# Antibody substitutions against a baculovirus protein

The target is the uncharacterized 11.5 kDa protein in the IAP2-VLF1 intergenic region of Autographa californica nuclear polyhedrosis virus.

Target sequence: MNTSVDVVTKLIHLQNNVLDIMREVDQYLNSDTPDYTIESLNAPGKQFDFLDEMLTKKLIESNAIVFDEKSKNLKIIHNNINMCLNWCINLITIKHYVQ

Starting antibody Fv, numbered sequentially along each chain: VH: EVQLVESGGGLVQPGGSLRLSCAASGFTFSDFDMNWVRQAPGKGLEWVGEIESKKDGGTTHYAESVKGRFTISRDDSKNSLYLQMNSLKTEDTAVYYCARLHELSEGLTEEDKKLAPWGQGTTVTVSS VL: DIVMTQTPLSLSVTPGQPASISCKSSQSLSFLGVPGLLNWVLQKPGQSPQRLIYEASNRASGVPDRFSGSGSGTDFTLKISRVEAEDVGVYYCMQSLVSVTFGQGTKLEIK

Co-folded model of the target and the binder:
Amino acid sequence: MNTSVDVVTKLIHLQNNVLDIMREVDQYLNSDTPDYTIESLNAPGKQFDFLDEMLTKKLIESNAIVFDEKSKNLKIIHNNINMCLNWCINLITIKHYVQ
Amino acid sequence: EVQLVESGGGLVQPGGSLRLSCAASGFTFSDFDMNWVRQAPGKGLEWVGEIESKKDGGTTHYAESVKGRFTISRDDSKNSLYLQMNSLKTEDTAVYYCARLHELSEGLTEEDKKLAPWGQGTTVTVSS
Amino acid sequence: DIVMTQTPLSLSVTPGQPASISCKSSQSLSFLGVPGLLNWVLQKPGQSPQRLIYEASNRASGVPDRFSGSGSGTDFTLKISRVEAEDVGVYYCMQSLVSVTFGQGTKLEIK
């Protein structure tokens, strides 16, 4: 039996991971030129690929969360996390392909 | 004026049953989740349970201490909230409040959030 | 259940002086795009409870601006900048994220 407290713990964990990725997405979006401290010599597409993979993995993890006990508030929180992930994916995709 | 008025409290023996009512006025009752909160003599506040608005599914949730014994219902056409209490114990002795507690709901105005009505309470005494 | 722990449980304050009450939750109440579902409730002697603060920092209708709420995550604070005689009573913090749970209450007295 999953308790609502178990779901809250899963959402906190997921949210913290998403916030970490969002900081990296923000850095990518605000970069004027490809000057990456880690992989700058490997071409601009590497940063996009890394972020896209991480965001997609988190979206899959988010969609795997099961709400056994009905809770309106937890569903709202879950939807907000998914919206953030989808927005990040859309924004990095636009920069990568439209820039 | 936003108002909640409880009724139906009284003296009942252990193992008995009692039904509380809460009449709402001054707001669109059907838009809101509604709650029962109790306070034993000399003690703090304890949440009893809730019933969600119809648009949110009308689902009930209960504190573990009352689950299986108490049933919350609502009649939106009468602006009324109910608490059916069965298999009463001496530990259920308390003042029972109906209340509109804070909730996340699309369409609630800031004025809705600023108003948090509690009733005056109705006293339930479970004693031999 | 999310446990709400208040400190202090009792507070005696000279009129005109500030007061501060702490509330800690056993789980974070801070989530993306959602206001904190932390409320402060006052029960004056012989009265029903009344909301003071909703969403951690917003004052309910009719609440004087000497009351302020702050905090996020697991740590929340209610402050009264200048305590008045009418402020006596028991203050509860309350979370409504998952079910509803109240803190133990803090009794405020005038000395």

Every structure and every effect on binding described here comes from computation, not from measurement.

## Round 1: heavy-chain Gly57 to Trp; light-chain Gln27 to Trp, Gly33 to Ser and Ser96 to Thr

With these four substitutions, predicted affinity decreases sharply. In the starting light chain, Gln27 rests against target Val8, while the backbones of Gly33 and Ser96 hydrogen-bond to target Asn80 and Asn73, respectively. The variant cannot be placed reliably on the target, so its contacts offer no explanation. The starting design remains the running best.

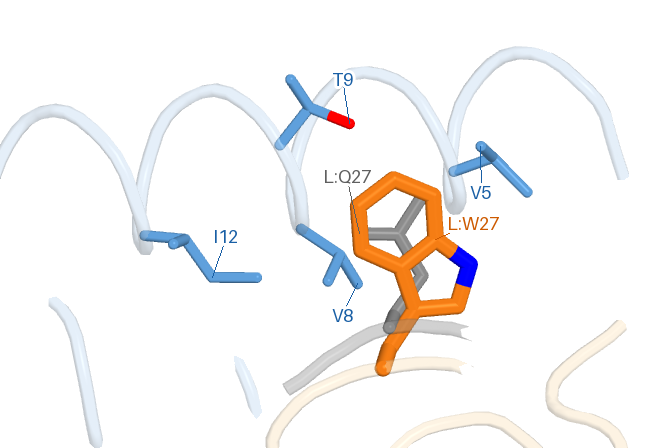
Light-chain Gln27 to Trp, with the old side chain gray, the new one orange, and target Val5, Val8, Thr9 and Ile12 blue. Here and below, any dashes link polar atoms that lie close in one sampled model; only those that persist from model to model count as bonds in the text.

## Round 2: light-chain Ser28 to Met and Leu32 to Tyr

This CDR-L1 pair leaves predicted affinity about the same and is not kept. Methionine touches target Ile12, as serine does. Tyrosine preserves the backbone hydrogen bonds at position 32 but shifts its packing from target Gln15 and Leu19 to Asn80 and Cys84, perhaps an even trade.

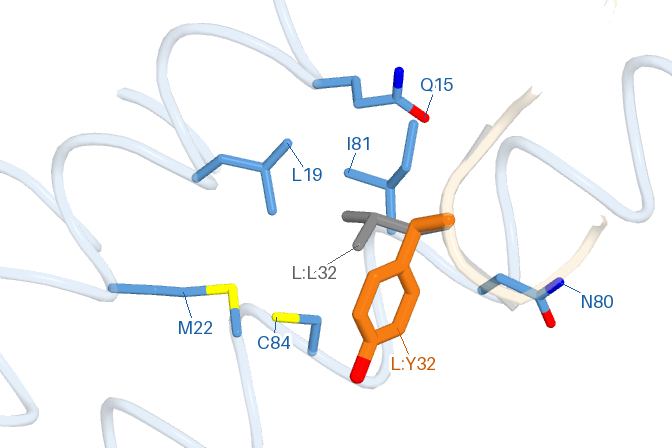
Light-chain Leu32 to Tyr, with target Gln15, Leu19, Asn80 and Cys84.

## Round 3: light-chain Phe31 to Asn

This single substitution is predicted to diminish binding greatly and is discarded. The CDR-L1 phenylalanine lies against target Leu11, Ile12, Gln15 and Ile77, bridging two helical segments. The variant has no dependable pose, but a small polar amide is probably a poor replacement for a ring on this largely hydrophobic patch.

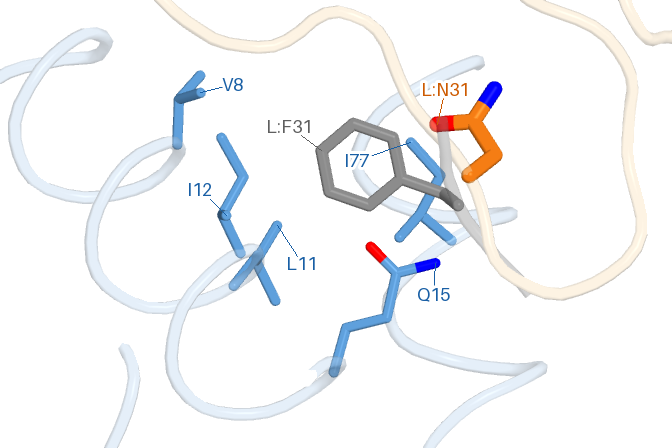
Light-chain Phe31 to Asn, with target Leu11, Ile12, Gln15 and Ile77.

## Round 4: heavy-chain Ser105 to Asn

Predicted affinity is essentially unchanged, and the running best stands. This CDR-H3 serine only grazes target Lys72, and asparagine finds no consistent partner, so there seems little to lose.

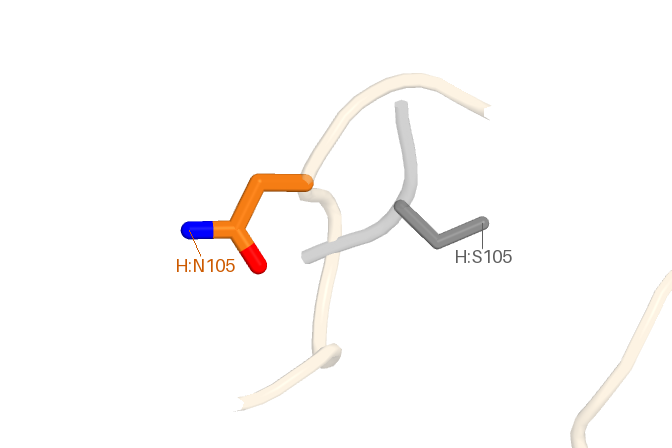
Heavy-chain Ser105 to Asn, with the old binder overlaid on the new pose and no target residue near enough to draw.

## Round 5: light-chain Phe31 to His

Histidine is predicted to diminish binding, so phenylalanine stays. Again no reliable pose emerges. The penalty is smaller than with asparagine, which suggests that a ring helps, but that the patch around target Leu11, Ile12 and Ile77 prefers a nonpolar one.

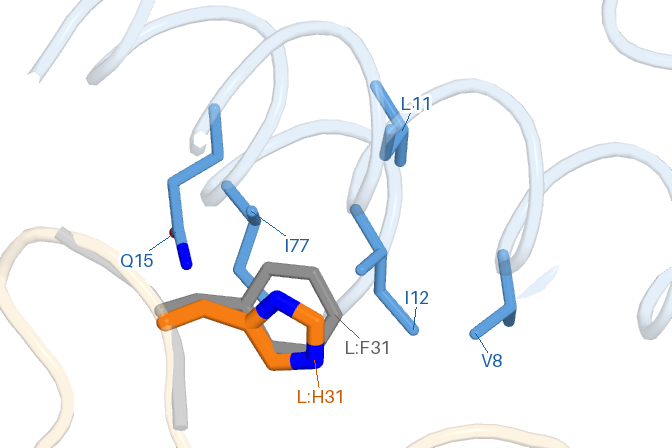
Light-chain Phe31 to His, with target Leu11, Ile12, Gln15 and Ile77.

## Round 6: heavy-chain Glu106 to Leu

Predicted affinity holds steady, and the substitution is not adopted. Neither side chain at this CDR-H3 position makes lasting contact with the target, which may be why exchanging a charge for a hydrophobic group matters so little.

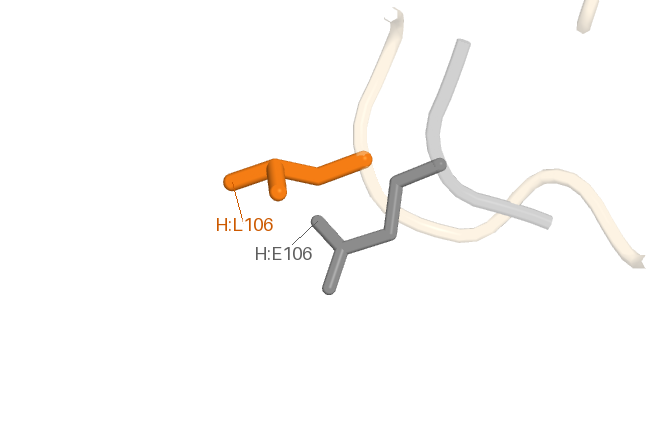
Heavy-chain Glu106 to Leu, with no target residue near enough to draw.

## Round 7: heavy-chain Asp31 to Asn; light-chain Leu32 to Ile

Predicted affinity increases, and this pair becomes part of the running best. Heavy-chain position 31, in CDR-H1, has no stable target contact before or after. Light-chain Ile32 retains leucine's packing against target Gln15 and Leu19 and its backbone hydrogen bonds to Gln15 and Asn80.

Some contacts elsewhere disappear, including the backbone bond from light-chain Leu97 to target Asn73, so contacts do not explain the gain. Isoleucine branches closer to the backbone and might fit better, but neither substitution is tested alone.

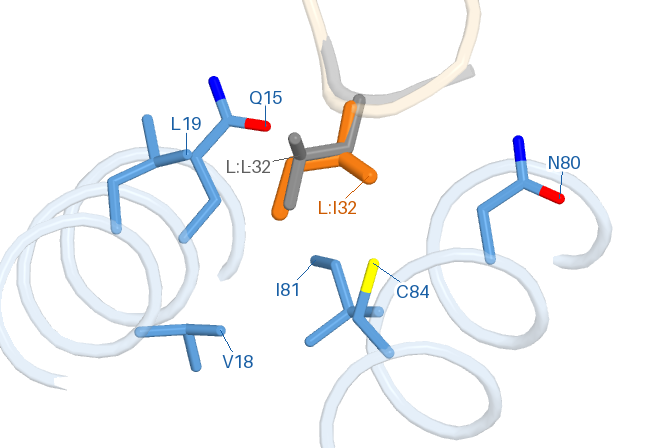
Light-chain Leu32 to Ile, with target Gln15, Val18, Leu19, Asn80 and Cys84.

## Round 8: heavy-chain Glu52 to Leu and Ser105 to Asn; light-chain Gly33 to Asn and Gly36 to Asp

Together these are predicted to boost binding slightly, and all four are carried forward. In CDR-H2, Leu52 packs against target Lys72, which glutamate only brushes; lysine's long hydrocarbon stem can accommodate a nonpolar neighbor.

The other three positions touch the target lightly at most. Elsewhere, light-chain Gln27 gains a hydrogen bond to target Thr9, and light-chain Leu97 recovers its bond to target Asn73. The credit cannot be divided among the substitutions.

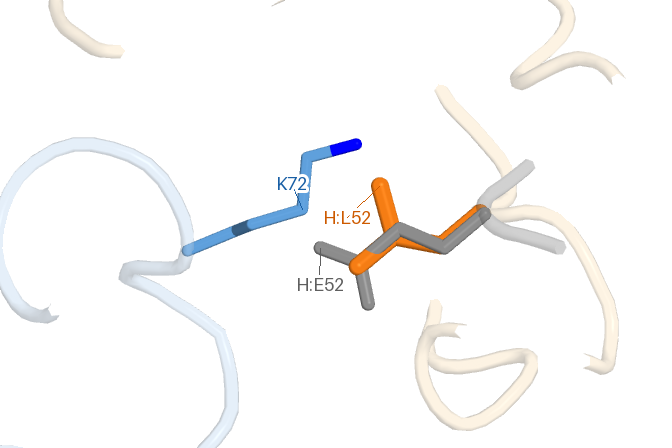
Heavy-chain Glu52 to Leu, with target Lys72.

## Round 9: light-chain Val34 to Thr

Predicted affinity increases slightly, and threonine joins the running best. Valine at this CDR-L1 position only skims target Ile77 and Asn80. Threonine, similar in shape but bearing a hydroxyl, packs against Ile77 and hydrogen-bonds to Asn80, so it plausibly suits this boundary between nonpolar and polar surface. The backbone bond to target Asn80 also passes from light-chain Ile32 to Asn33.

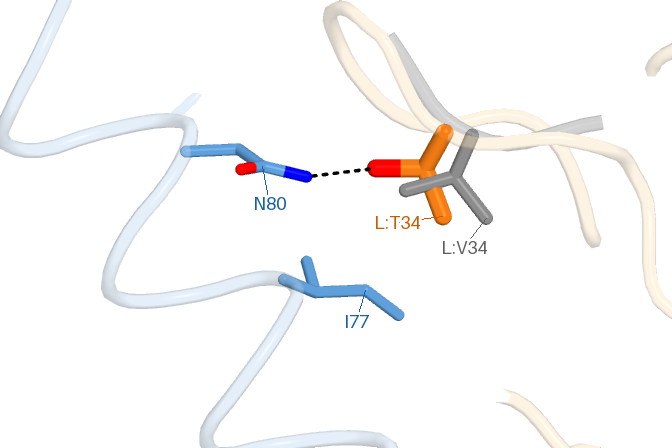
Light-chain Val34 to Thr, with target Ile77 and Asn80.

## Round 10: light-chain Val98 to Leu

Leucine makes little difference to predicted affinity and is not retained. The CDR-L3 valine contacts target Ser4, Val8 and Leu74, whereas leucine meets Ser4 and Val5. The extra length appears to relocate the packing without improving it.

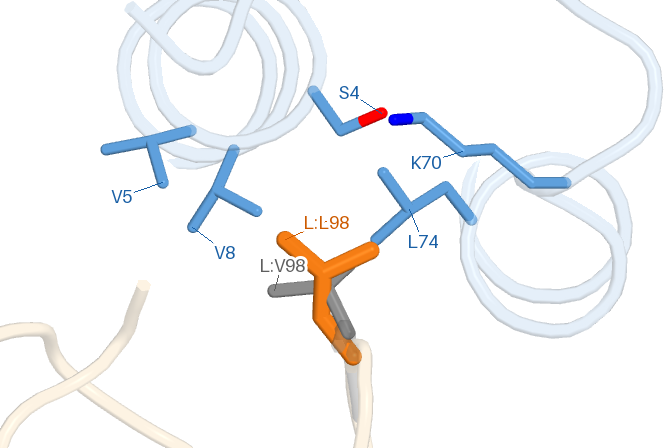
Light-chain Val98 to Leu, with target Ser4, Val5, Val8 and Leu74.

## Round 11: heavy-chain Glu50 to Trp; light-chain Gln27 to Tyr, Ile32 to Asn and Ser99 to Gln

This combination is predicted to diminish binding severely and is set aside. In the light chain, Asn32 loses isoleucine's contacts with target Val18 and Cys84, and Tyr27 exchanges the hydrogen bond to target Thr9 for packing against Val5 and Val8. Light-chain Gln99 reaches target Lys70, which heavy-chain Trp50 just grazes. Poorer hydrophobic coverage at position 32 is a plausible contributor, though it is not isolated.

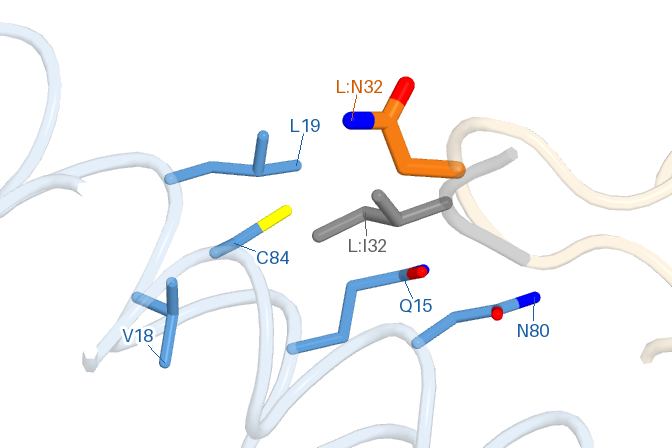
Light-chain Ile32 to Asn, with target Gln15, Val18, Leu19 and Cys84.

## Round 12: heavy-chain Leu52 to Tyr; light-chain Leu37 to Asn

Predicted affinity stays level, so neither is kept. Heavy-chain Leu52 has no consistent contact in the current running best, while tyrosine lies against target Lys70 and Lys72 and hydrogen-bonds to the Lys70 backbone. Light-chain Asn37 largely gives up leucine's packing with target Asn73. The gains and losses may cancel.

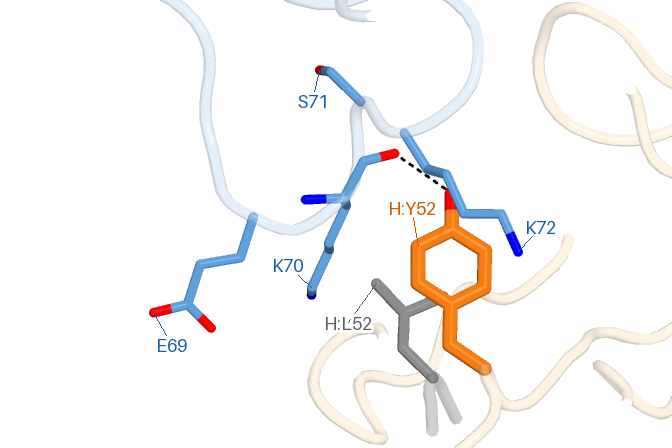
Heavy-chain Leu52 to Tyr, with target Glu69, Lys70, Ser71 and Lys72.

## Round 13: heavy-chain Glu103 to Leu; light-chain Phe31 to Tyr, Ile32 to Leu and Val98 to Glu

Predicted affinity decreases with this set, leaving the running best in place. Heavy-chain Leu103 cannot form glutamate's salt bridge to target Lys72. In the light chain, Tyr31 keeps target Ile12 and Ile77 but loses Leu11 and Gln15, and Leu32 trades target Leu19 for Met22. Light-chain Glu98 hydrogen-bonds to target Ser4 but loses Val8. Added polarity at positions 31 and 98 may disturb hydrophobic packing, although any of the four could contribute.

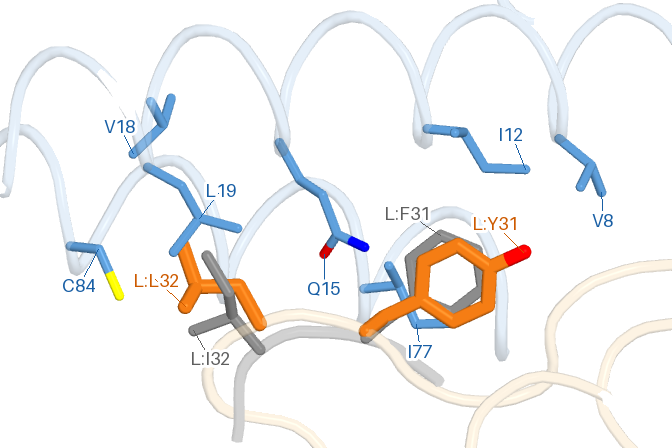
Light-chain Ile32 to Leu and Phe31 to Tyr, with target Ile12, Gln15, Val18, Leu19 and Ile77.

## Round 14: heavy-chain Leu52 to Arg and Leu104 to Tyr; light-chain Ile32 to Ser and Leu37 to Tyr

A large decrease in predicted affinity rules this set out. Light-chain Ser32 keeps the backbone bond to target Gln15 but loses all of isoleucine's packing, while light-chain Tyr37 still meets target Asn73. Heavy-chain Tyr104 surrenders leucine's backbone bond to target Asn73 and most of its contact with Asn73 and Ile76.

Heavy-chain Arg52 bonds to the backbone of target Glu69 but brings positive charge beside Lys72. Lost packing and charge repulsion could both matter.

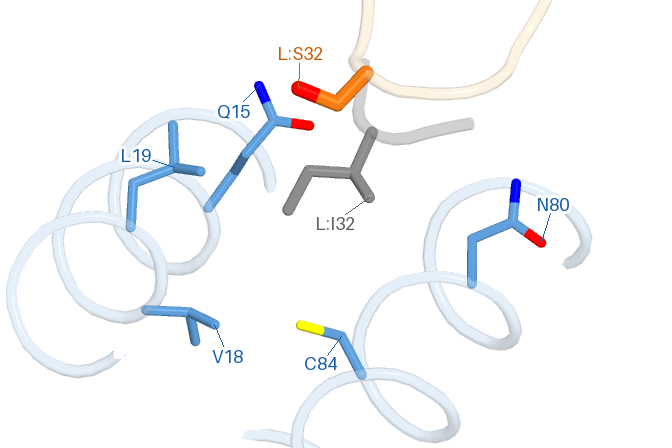
Light-chain Ile32 to Ser, with target Gln15, Val18, Leu19 and Cys84.

## Round 15: heavy-chain Asp56 to Gln and Thr59 to His

These CDR-H2 substitutions scarcely move predicted affinity and are not adopted. Gln56 still lies against target Lys72 but cannot form a salt bridge, and the bridge from heavy-chain Glu103 also disappears. His59 adds a hydrogen bond to the existing contact with target Glu69, which may compensate.

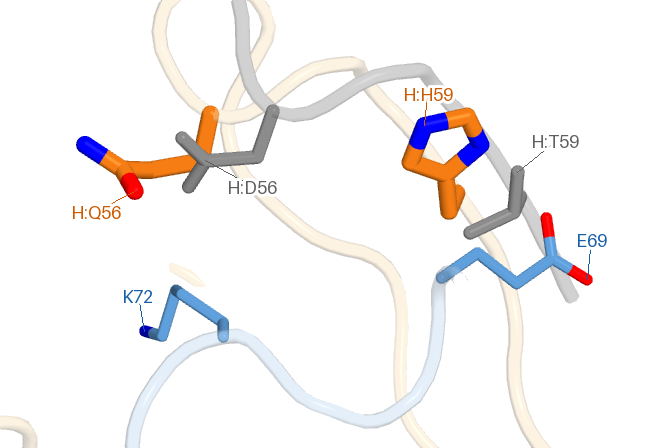
Heavy-chain Asp56 to Gln and Thr59 to His, with target Glu69 and Lys72.

## Round 16: heavy-chain Leu52 to Glu and Leu104 to Ile; light-chain Ile32 to Leu and Val98 to Phe

The four are predicted to diminish binding, and none is kept. Heavy-chain Glu52 only brushes the target, and heavy-chain Ile104 holds target Ile76 but loses Asn73. Light-chain Phe98 retains target Val8 but loses Ser4 and Leu74, while light-chain Leu32 exchanges target Cys84 for Met22 and Ile81. Three substitutions preserve hydrophobic character, so shape may matter too, though their individual effects are unknown.

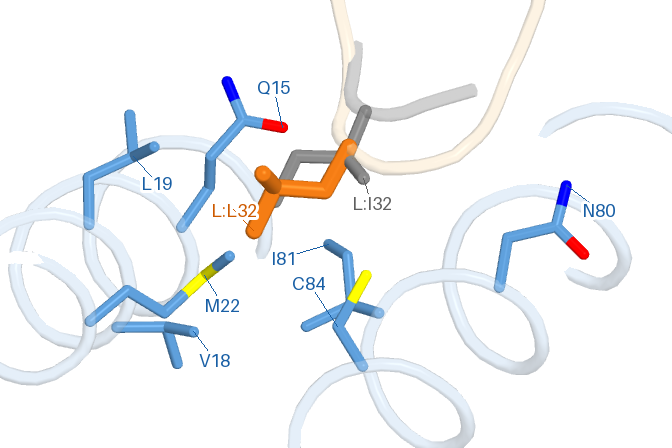
Light-chain Ile32 to Leu, with target Gln15, Val18, Leu19, Met22, Ile81 and Cys84.

## Round 17: heavy-chain Glu103 to Gly; light-chain Ser99 to Asn

No appreciable change in affinity is predicted, and the running best stands. Glycine removes a salt bridge to target Lys72, but neighboring heavy-chain Leu104 gains a backbone bond to that lysine and contact with target Ile77. Light-chain Asn99 hardly reaches target Ser4. A more flexible CDR-H3 may offset the lost charge pair, or that pair may contribute little.

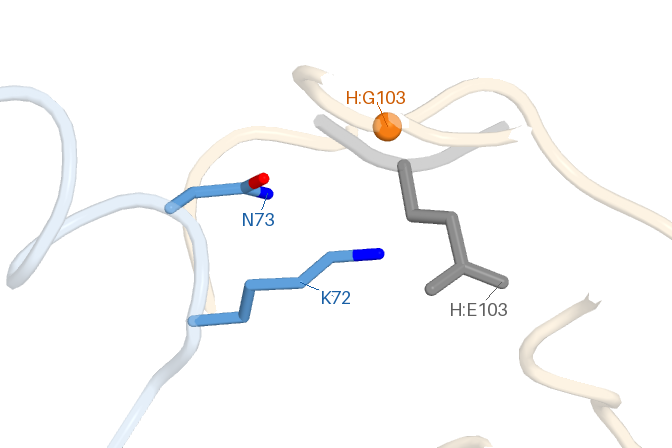
Heavy-chain Glu103 to Gly, with target Lys72 and Asn73.

## The final design

The overall best is the design from round 9. It carries heavy-chain Asp31 to Asn, Glu52 to Leu and Ser105 to Asn, with light-chain Leu32 to Ile, Gly33 to Asn, Val34 to Thr and Gly36 to Asp. Its predicted affinity is far higher than the starting design's, and confidence in its modelled interface is moderate.

Final sequence: VH: EVQLVESGGGLVQPGGSLRLSCAASGFTFSNFDMNWVRQAPGKGLEWVGEILSKKDGGTTHYAESVKGRFTISRDDSKNSLYLQMNSLKTEDTAVYYCARLHELNEGLTEEDKKLAPWGQGTTVTVSS VL: DIVMTQTPLSLSVTPGQPASISCKSSQSLSFINTPDLLNWVLQKPGQSPQRLIYEASNRASGVPDRFSGSGSGTDFTLKISRVEAEDVGVYYCMQSLVSVTFGQGTKLEIK

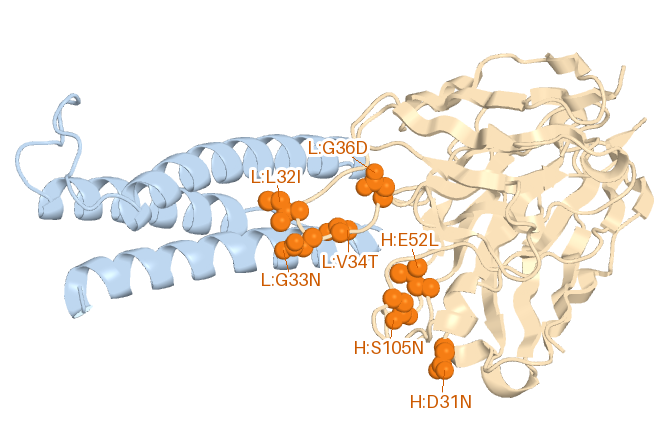
The final complex, with the target pale blue, the binder pale orange, and side chains that differ from the start as orange spheres.

## What this target wants from a binder

The predictions favor a CDR-L1 that covers the target's hydrophobic helical surface. The clearest case is light-chain Phe31, against target Leu11, Ile12 and Ile77. Light-chain Thr34 offers a small benefit where target Ile77 meets Asn80. Isoleucine appears best at light-chain position 32, against target Gln15, Val18, Leu19 and Cys84, although that evidence comes entirely from combined substitutions.

The favored design also keeps aliphatic side chains at light-chain Leu97 and Val98, over target Val8 and Leu74, and at heavy-chain Leu104, against target Asn73 and Ile76. Heavy-chain Asp33, Asp56 and Glu103 supply negative charge around target Lys72, but the latter two can each be replaced, alongside another substitution, at little predicted cost.

The predictions argue against polar replacements for light-chain Phe31 and, less certainly, against small polar residues at light-chain position 32, glutamate or phenylalanine at light-chain position 98, and reshaping heavy-chain Leu104. They favor preserving well-fitted nonpolar packing and adding hydrogen bonds at its edge.